# Designing a minibinder for an HxlR-type helix-turn-helix protein

The target was an HxlR-type helix-turn-helix protein from the Terrabacteria group, possibly a single domain of it.

Target sequence: MLRRTYEQEHCSIAASLEILGDRWTLLILREACRGATRFADFQSRLGLARTVLSERLSRLTADGLFDRRRYQDQPERFEYVLTQQGRDVWPILNALMVWGDRHVMAGNPPYLILHRDCGGHIDDRRRCEACGREVDVTDVRRVPGPGAPVPPAAG

The binder was a 67-residue miniprotein that faced the target with two helices.

Starting binder sequence: NLPKLNKLQRETLLEAMKQNAKWIIFLSKKIADKKSKGEKVDPDDESLLKFTKKSLSKMMIKLKENQ

Co-folded model of the target and the binder:
């Protein structure tokens, strides 16, 4: 295990980074928020080596962000379902996306987050710009934004 | 009062503007085709077109202010 420099800081952000402070961890949680539950889903979406993904999912399960459920007995097959603790990471992912869209993507987001009920765009405070409601991960859907590849012309 | 863009930042902005323009052309054509056939336009396409036009307008202002 790498030396932990955060344990002596008495800081909630530092303590959180012991769980979330790996690049692949946040990307795994992103895909779970997008509906990935099975190992093959995560693997195909992220392109991680099987052993790396297995280790990360096991660690996140032990830390309480996933519930590992058997959905088939013969052969045994498992899925990883976000717990409430896991779903509570979505506001963090949303804030990171907004920051990245602004500062890394030059204001050209690859995806837009829409309110599922009314189709309004979600602002940087997780409010729907059309109806004003605060939204959670289950209230939104993702669509391509102008930073995504344009589909081929039909003719 | 805004900081000037360096060469890399300017090139990144220009590429983003080109991408936005491609989206505008694609969506405008898709929406026009639906209307010409009397078909219902996808609200997501209209929303993305509106967003992308606004985004391109902001990028044009940023480029002009940093010439």
């Amino acid at each position: 295990m790498l030396r932990r420099t955060y344990e002596q800081e008495h800081c909630s952000i530092a303590a959180s980074l012991e769980i979330l402070g790996d690049r692949w961890t946040l990307l795994i949680l992103r895909e779970a928020c997008r509906g990935a539950t099975r190992f093959a889903d995560f693997q195909s979406r992220l392109g991680l080596a099987r052993t790396v993904l297995s280790e990360r999912l096991s660690r996140l399960t032990a830390d309480g962000l996933f519930d590992r459920r058997r959905y088939q007995d013969q052969p045994e097959r498992f899925e990883y379902v976000l717990t409430q603790q896991g779903r509570d990471v979505w506001p963090i992912l949303n804030a990171l996306m907004v920051w990245g869209d602004r500062h890394v993507m030059a204001g050209n987001p690859p995806y837009l987050i829409l309110h599922r009920d009314c189709g309004g765009h979600i602002d940087d405070r997780r409010r729907c710009e059309a109806c004003g409601r605060e939204v959670d991960v289950t209230d939104v859907r993702r669509v391509p934004g102008p930073g995504a590849p344009v589909p081929p012309a039909a003719g | 009062n805004l900081p000037k863009l360096n060469k890399l930042q300017r090139e990144t902005l220009l590429e983003a503007m080109k991408q936005n323009a491609k989206w505008i052309i694609f969506l405008s054509k898709k929406i026009a085709d639906k209307k010409s056939k009397g078909e219902k336009v996808d609200p997501d396409d209209e929303s993305l077109l509106k967003f992308t036009k606004k985004s391109l307008s902001k990028m044009m202002i940023k480029l002009k202010e940093n010439q």

The target's site combined strand residues, including L112, L114 and R141, with loops bearing A106 to P109, G119 and H121, and a proline-rich tail extending from P144. All structures and binding effects described here were computed, not measured, and could be mistaken. Each trial was built on and compared with the current lead, initially the starting binder.

## The first helix and the proline-rich tail

Following W23→D and T52→I in trial 1, the binder was predicted to hold the target far less tightly. Binder W23 had lain against target P144, P146 and A148 through P151, hydrogen bonding to the backbone of P146 and A148, while T52 only grazed P146. The variant could not be placed reliably. Proline rings stack well against aromatic faces, so trading tryptophan for a small, charged aspartate was the likelier cause.

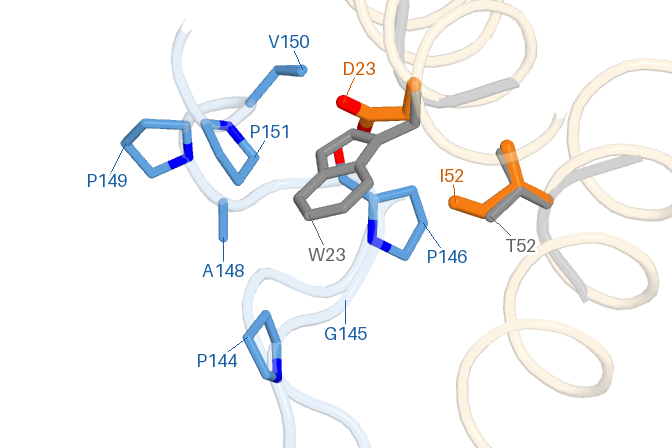
W23→D and T52→I laid onto the earlier pose near target P144 to P151, with old side chains gray, new ones orange and target residues blue. Only one of the repeated predictions is pictured each time, with dashes for its possible hydrogen bonds; the text follows the consensus of the predictions, so the two can differ.

Trial 2 combined N20→W, W23→I and T52→Y, and the current lead was by far the better predicted binder of the two. Again no dependable complex emerged. Binder N20 had hydrogen bonded to target N108, and isoleucine at 23, though hydrophobic, lacked tryptophan's flat face and ring NH. The new aromatic residues might also have crowded the interface, so the causes were inseparable.

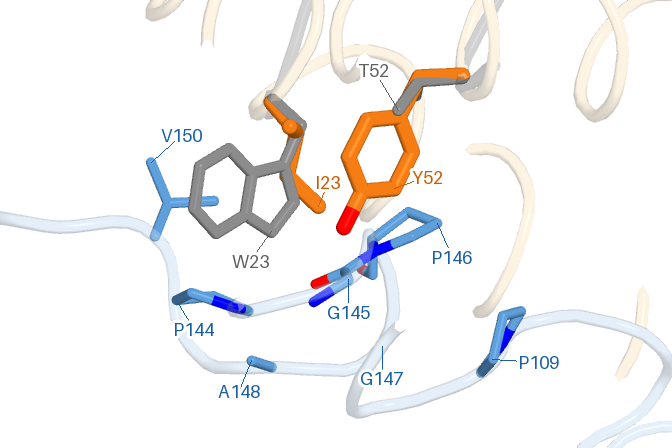
W23→I and T52→Y laid onto the earlier pose near target P109, P144, P146 and V150.

For T12→I and Q19→V in trial 3, the computed verdict on binding was much worse. In the first helix, T12 had brushed target A106, and Q19 had hydrogen bonded to the backbone of A148. The variant's placement was uncertain. Valine cannot form that side-chain bond, and it favors helices less than glutamine does, although T12→I may have shared the blame.

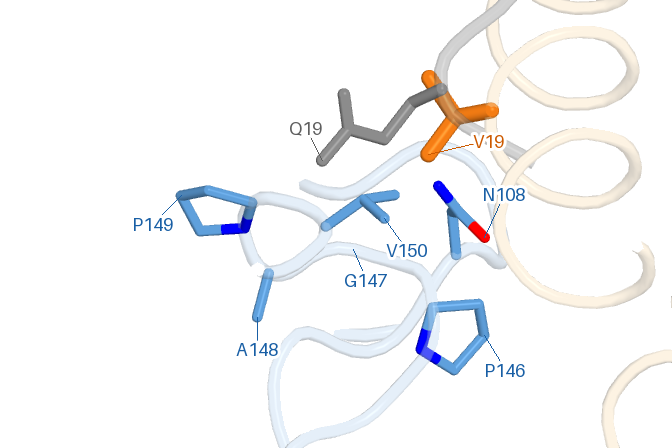
Q19→V beside target P146, G147 and A148.

In the K22→S variant of trial 4, predicted recognition of the target was about equal to that of the current lead. Lysine and serine both made only glancing contact with target V150, suggesting that this first-helix position lay at the rim. The replacement was not kept.

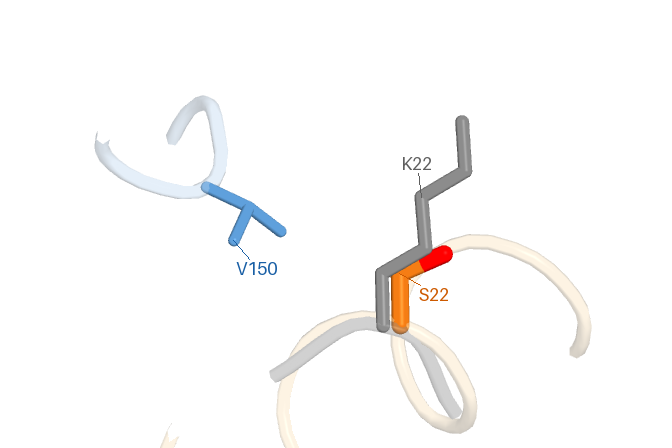
K22→S beside target V150.

## The second helix and its neighbors across the site

With K22→A, D44→E and M59→E, the binder of trial 5 was expected to bind much more weakly. In the second helix, D44 had formed a salt bridge with target R141, and M59 had rested against N108. No reliable arrangement was found for the variant. Since position 22 had tolerated shortening, suspicion fell on the longer acid at 44 or the new charge at 59.

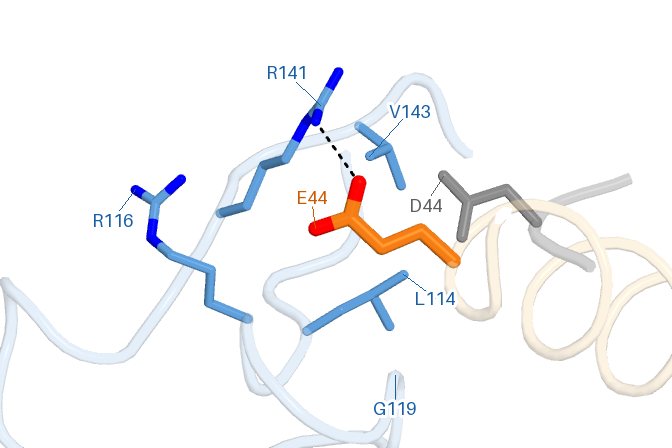
D44→E near target L114, R116 and R141.

Trial 6 set S47→T against the current lead, and the variant was the better predicted binder. Serine in the second helix had hydrogen bonded to target H121. Threonine instead nestled against H121 and bonded to the backbone of G119, while binder D44 gained contact with L114 and L48 with L112. The added methyl group apparently improved the fit without sacrificing a hydroxyl. This variant became the current lead.

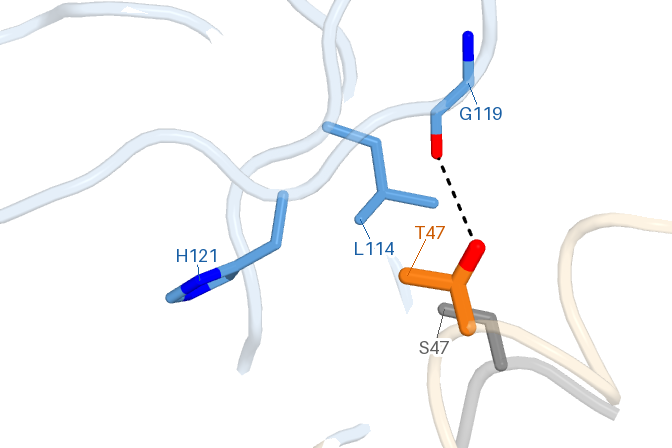
S47→T among target L114, G119 and H121.

Trial 7 brought A16→P, N20→D and T52→A, and the verdict was that modelled binding worsened. Binder A16 had sat against target N108, which proline only skimmed, and alanine at 52 gave up the contact that threonine now made with P146. Binder M59 also lost N108. D20 hydrogen bonded to N108, where N20 had by then only a light touch, but this presumably could not offset lost packing and a proline within a helix.

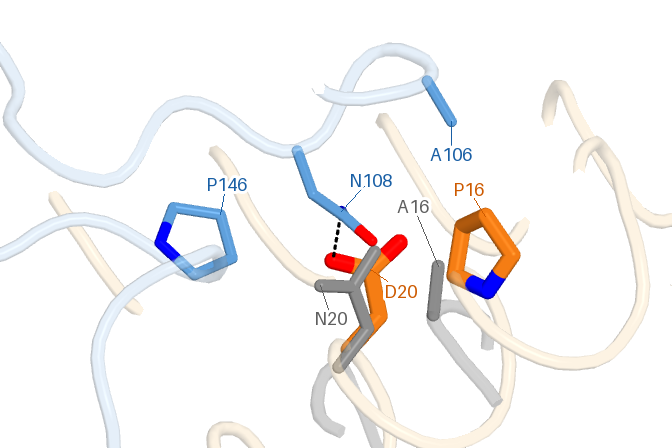
N20→D and A16→P near target A106, N108 and P146.

Predicted recognition was poorer in the W23→L variant of trial 8 than in the current lead. Of the long stretch of tail that tryptophan had covered, leucine retained only P146 and V150, and the backbone hydrogen bonds disappeared. Binder D44 also slipped from L114. This lone replacement indicated that hydrophobicity was not enough at 23, where the breadth and polar NH of the indole ring probably mattered.

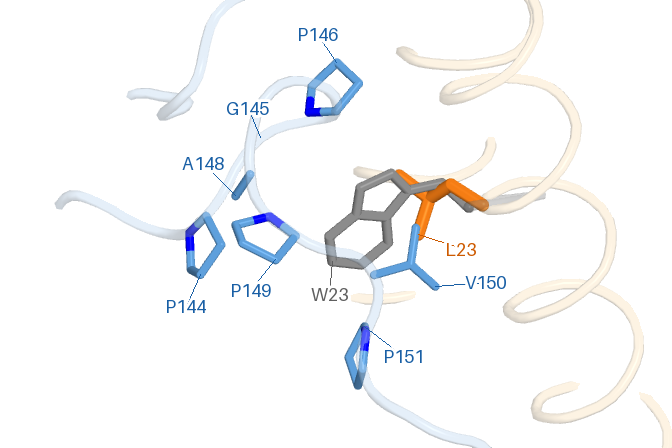
W23→L along target P144 to P151.

After D44→E, F51→L and S55→G in trial 9, the binder was predicted to bind less tightly. E44 preserved the salt bridge to target R141 and the contact with L114. Binder F51, however, had fitted among P109, L112, H121 and P146, and leucine reached only H121. Glycine gave up serine's faint contact with G107 and N108. Binder T47 gained G120, but A16, W23 and L48 each lost an interaction. The underfilled space at 51 was a plausible cause, as was glycine's tendency to loosen helices.

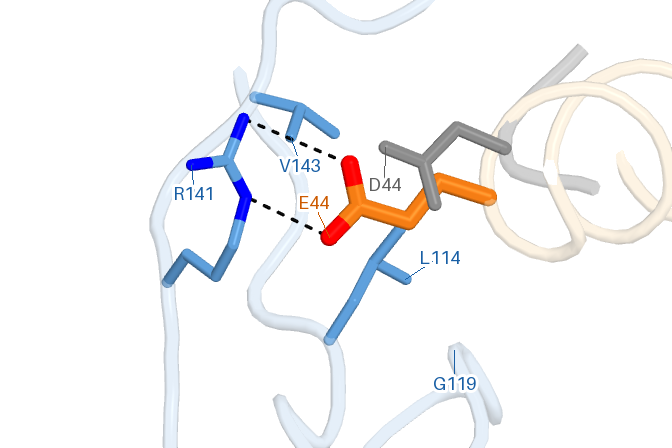
D44→E near target L114, R141 and V143.

Between the current lead and the N6→T, F51→Y variant of trial 10, neither was clearly the better predicted binder. Position 6, in a binder loop, had no lasting contact with either side chain. Tyrosine met target P109, L112, H121 and P146 just as phenylalanine had, suggesting that the ring did the work and the hydroxyl was tolerated. Neither replacement was retained.

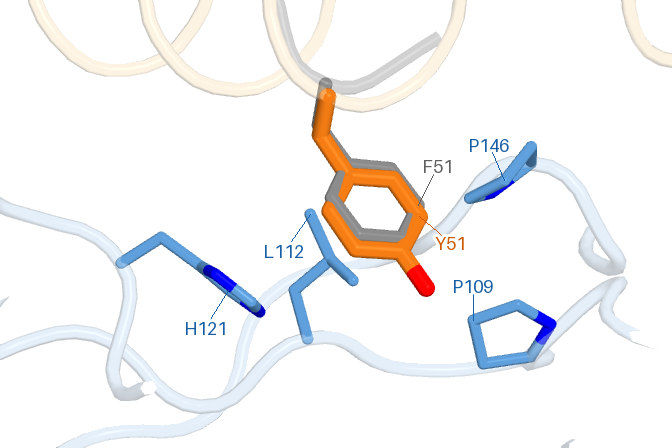
F51→Y among target P109, L112, H121 and P146.

The verdict on E46→I and S55→N in trial 11 was improved computed binding. Position 46 stayed clear of the target before and after. At 55, serine had only skirted the target loop, whereas asparagine hydrogen bonded to N108 and the backbone of G107. Its longer reach and amide group offered a natural explanation, though an indirect effect of I46 could not be excluded. Both replacements entered the current lead.

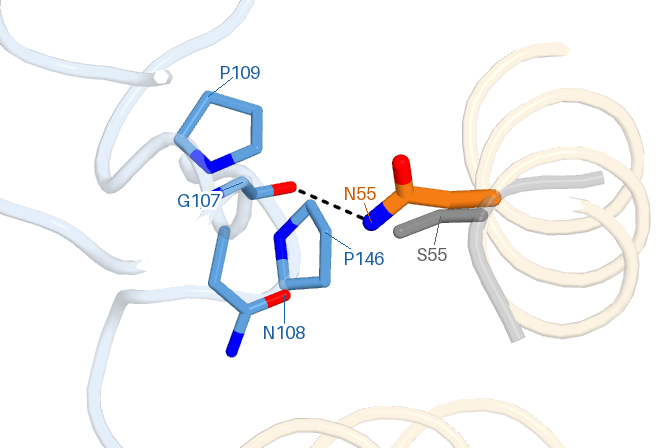
S55→N beside target G107, N108 and P109.

In trial 12, the variant carrying W23→R, L48→F and N55→G showed far poorer predicted recognition than the current lead. It had no trustworthy position on the target. The replacements removed the indole that had covered the tail, enlarged the residue lying against target L112 and G145, and discarded the amide bonded to G107 and N108. Any of these could have contributed.

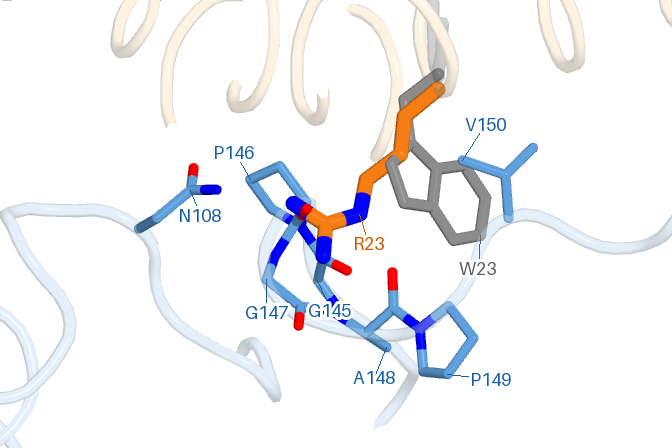
W23→R laid onto the earlier pose near target P146, A148, P149 and V150.

## Where both helices meet the loops and strands

Following L48→V in trial 13, the binder was expected to bind more tightly. Leucine had touched target L112 and G145, and valine kept only L112. Binder W23 took up G145, Q19 gained a hydrogen bond to the P146 backbone, and A16 exchanged packing against N108 for a bond through its own backbone. Meanwhile W23 lost its bond to P146, and M59 left N108. The smaller side chain may have let the tail settle differently between the helices. V48 was carried forward.

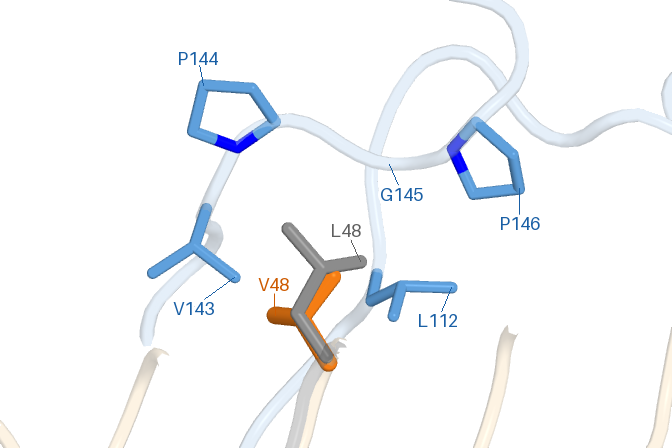
L48→V near target L112, G145 and P146.

Trial 14 compared N66→R with the current lead, and neither emerged as the stronger predicted binder. At the far end of the second helix, neither asparagine nor arginine engaged the target steadily. Binder N20 gained contact with target P146 without evident benefit, and the current lead stood.

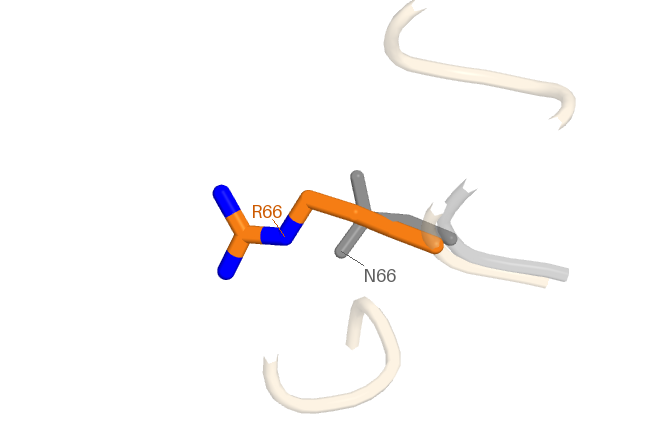
N66→R, with no target residue close enough to be drawn.

For F51→Q and M59→I in trial 15, the modelled verdict was weaker binding. Glutamine stayed against target L112 and H121 and hydrogen bonded to H121 and E129, but abandoned P109 and P146. Isoleucine lost the contact that M59 now made with G107. Binder A16 and Q19 lost hydrogen bonds and T52 left P146, although A16 and N20 gained packing. The new polar bonds seemingly did not repay the loss of an aromatic ring and methionine's reach.

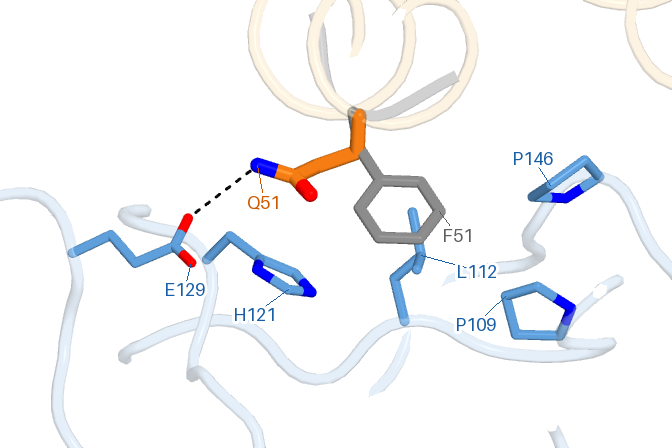
F51→Q among target P109, L112, H121, E129 and P146.

In the F51→Y, T52→I and N66→R variant of trial 16, predicted recognition improved over the current lead. Y51 kept the neighbors of F51, I52 lay against target P146 as threonine had, and R66 remained out of contact. Binder W23 recovered its hydrogen bond to P146 while releasing G145. Because Y51 and R66 had made little difference earlier, a more hydrophobic partner for P146 was an attractive explanation, but I52 was never tested alone. All three replacements were kept.

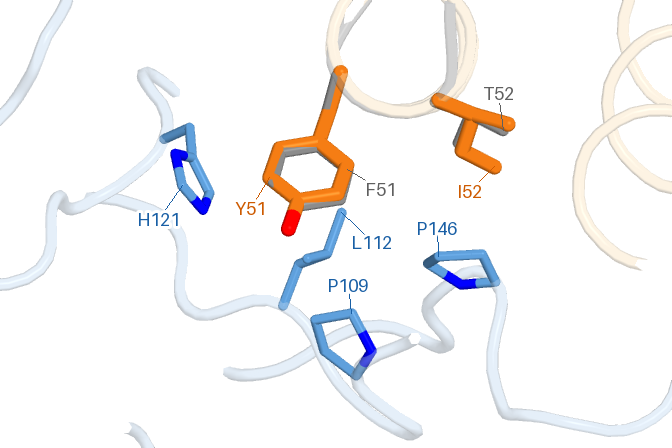
F51→Y and T52→I near target P109, L112, H121 and P146.

With D44→W in trial 17, the binder was predicted to hold the target less tightly. Tryptophan lay against target L114, G119 and R141 but could not reproduce aspartate's salt bridge. Binder T47 and M59 gained interactions, while A16, Q19 and W23 each lost a hydrogen bond. Extra bulk appeared a poor substitute for charge pairing, and the replacement was dropped.

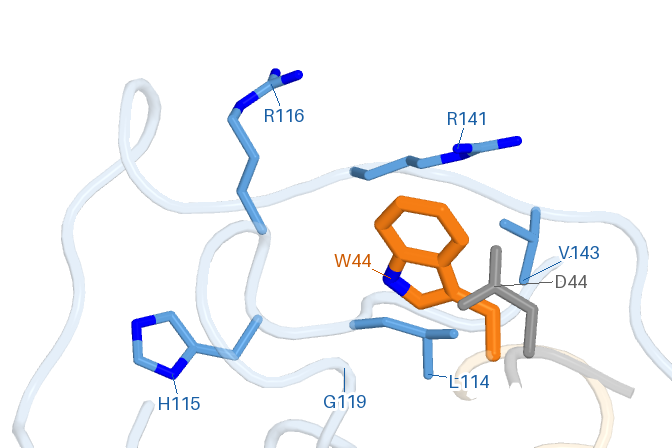
D44→W near target L114, G119 and R141.

## What the target wants from a binder

The best design came from trial 16 and carried E46→I, S47→T, L48→V, F51→Y, T52→I, S55→N and N66→R. Its modelled interface was confident, and its predicted binding far surpassed that of the starting binder.

Final binder sequence: NLPKLNKLQRETLLEAMKQNAKWIIFLSKKIADKKSKGEKVDPDDITVLKYIKKNLSKMMIKLKERQ

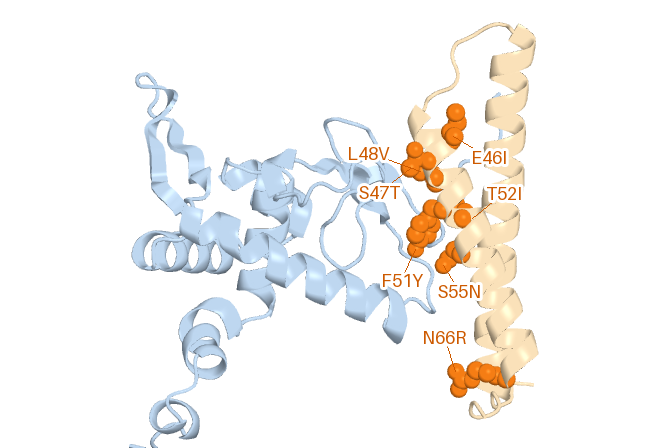
The final complex, with the target pale blue, the binder pale orange and side chains that differ from the start shown as orange spheres.

The predictions favored aromatic side chains against the target's prolines: tryptophan at binder position 23 along the tail, and phenylalanine or tyrosine at 51 among P109, L112, H121 and P146. Binder F26, never varied, covered V150 and P151. Compact side chains suited the second helix nearby, with threonine at 47, valine at 48 against L112 and, less certainly, isoleucine at 52 against P146. Threonine's own contacts, however, were no longer prominent in the final model.

Around this core, the predictions favored aspartate at 44 opposite target R141, and amides at 19 and 55 to meet the exposed backbone of the tail and the G107 to N108 loop. Binder A16, N20 and M59 also addressed that loop, while positions 6, 22 and 66 appeared tolerant. The models argued against leucine at 23 and tryptophan at 44. On the weaker evidence of combined replacements, they also discouraged other substitutes for W23, nonaromatic residues at 51, and proline or glycine within the contacting helices.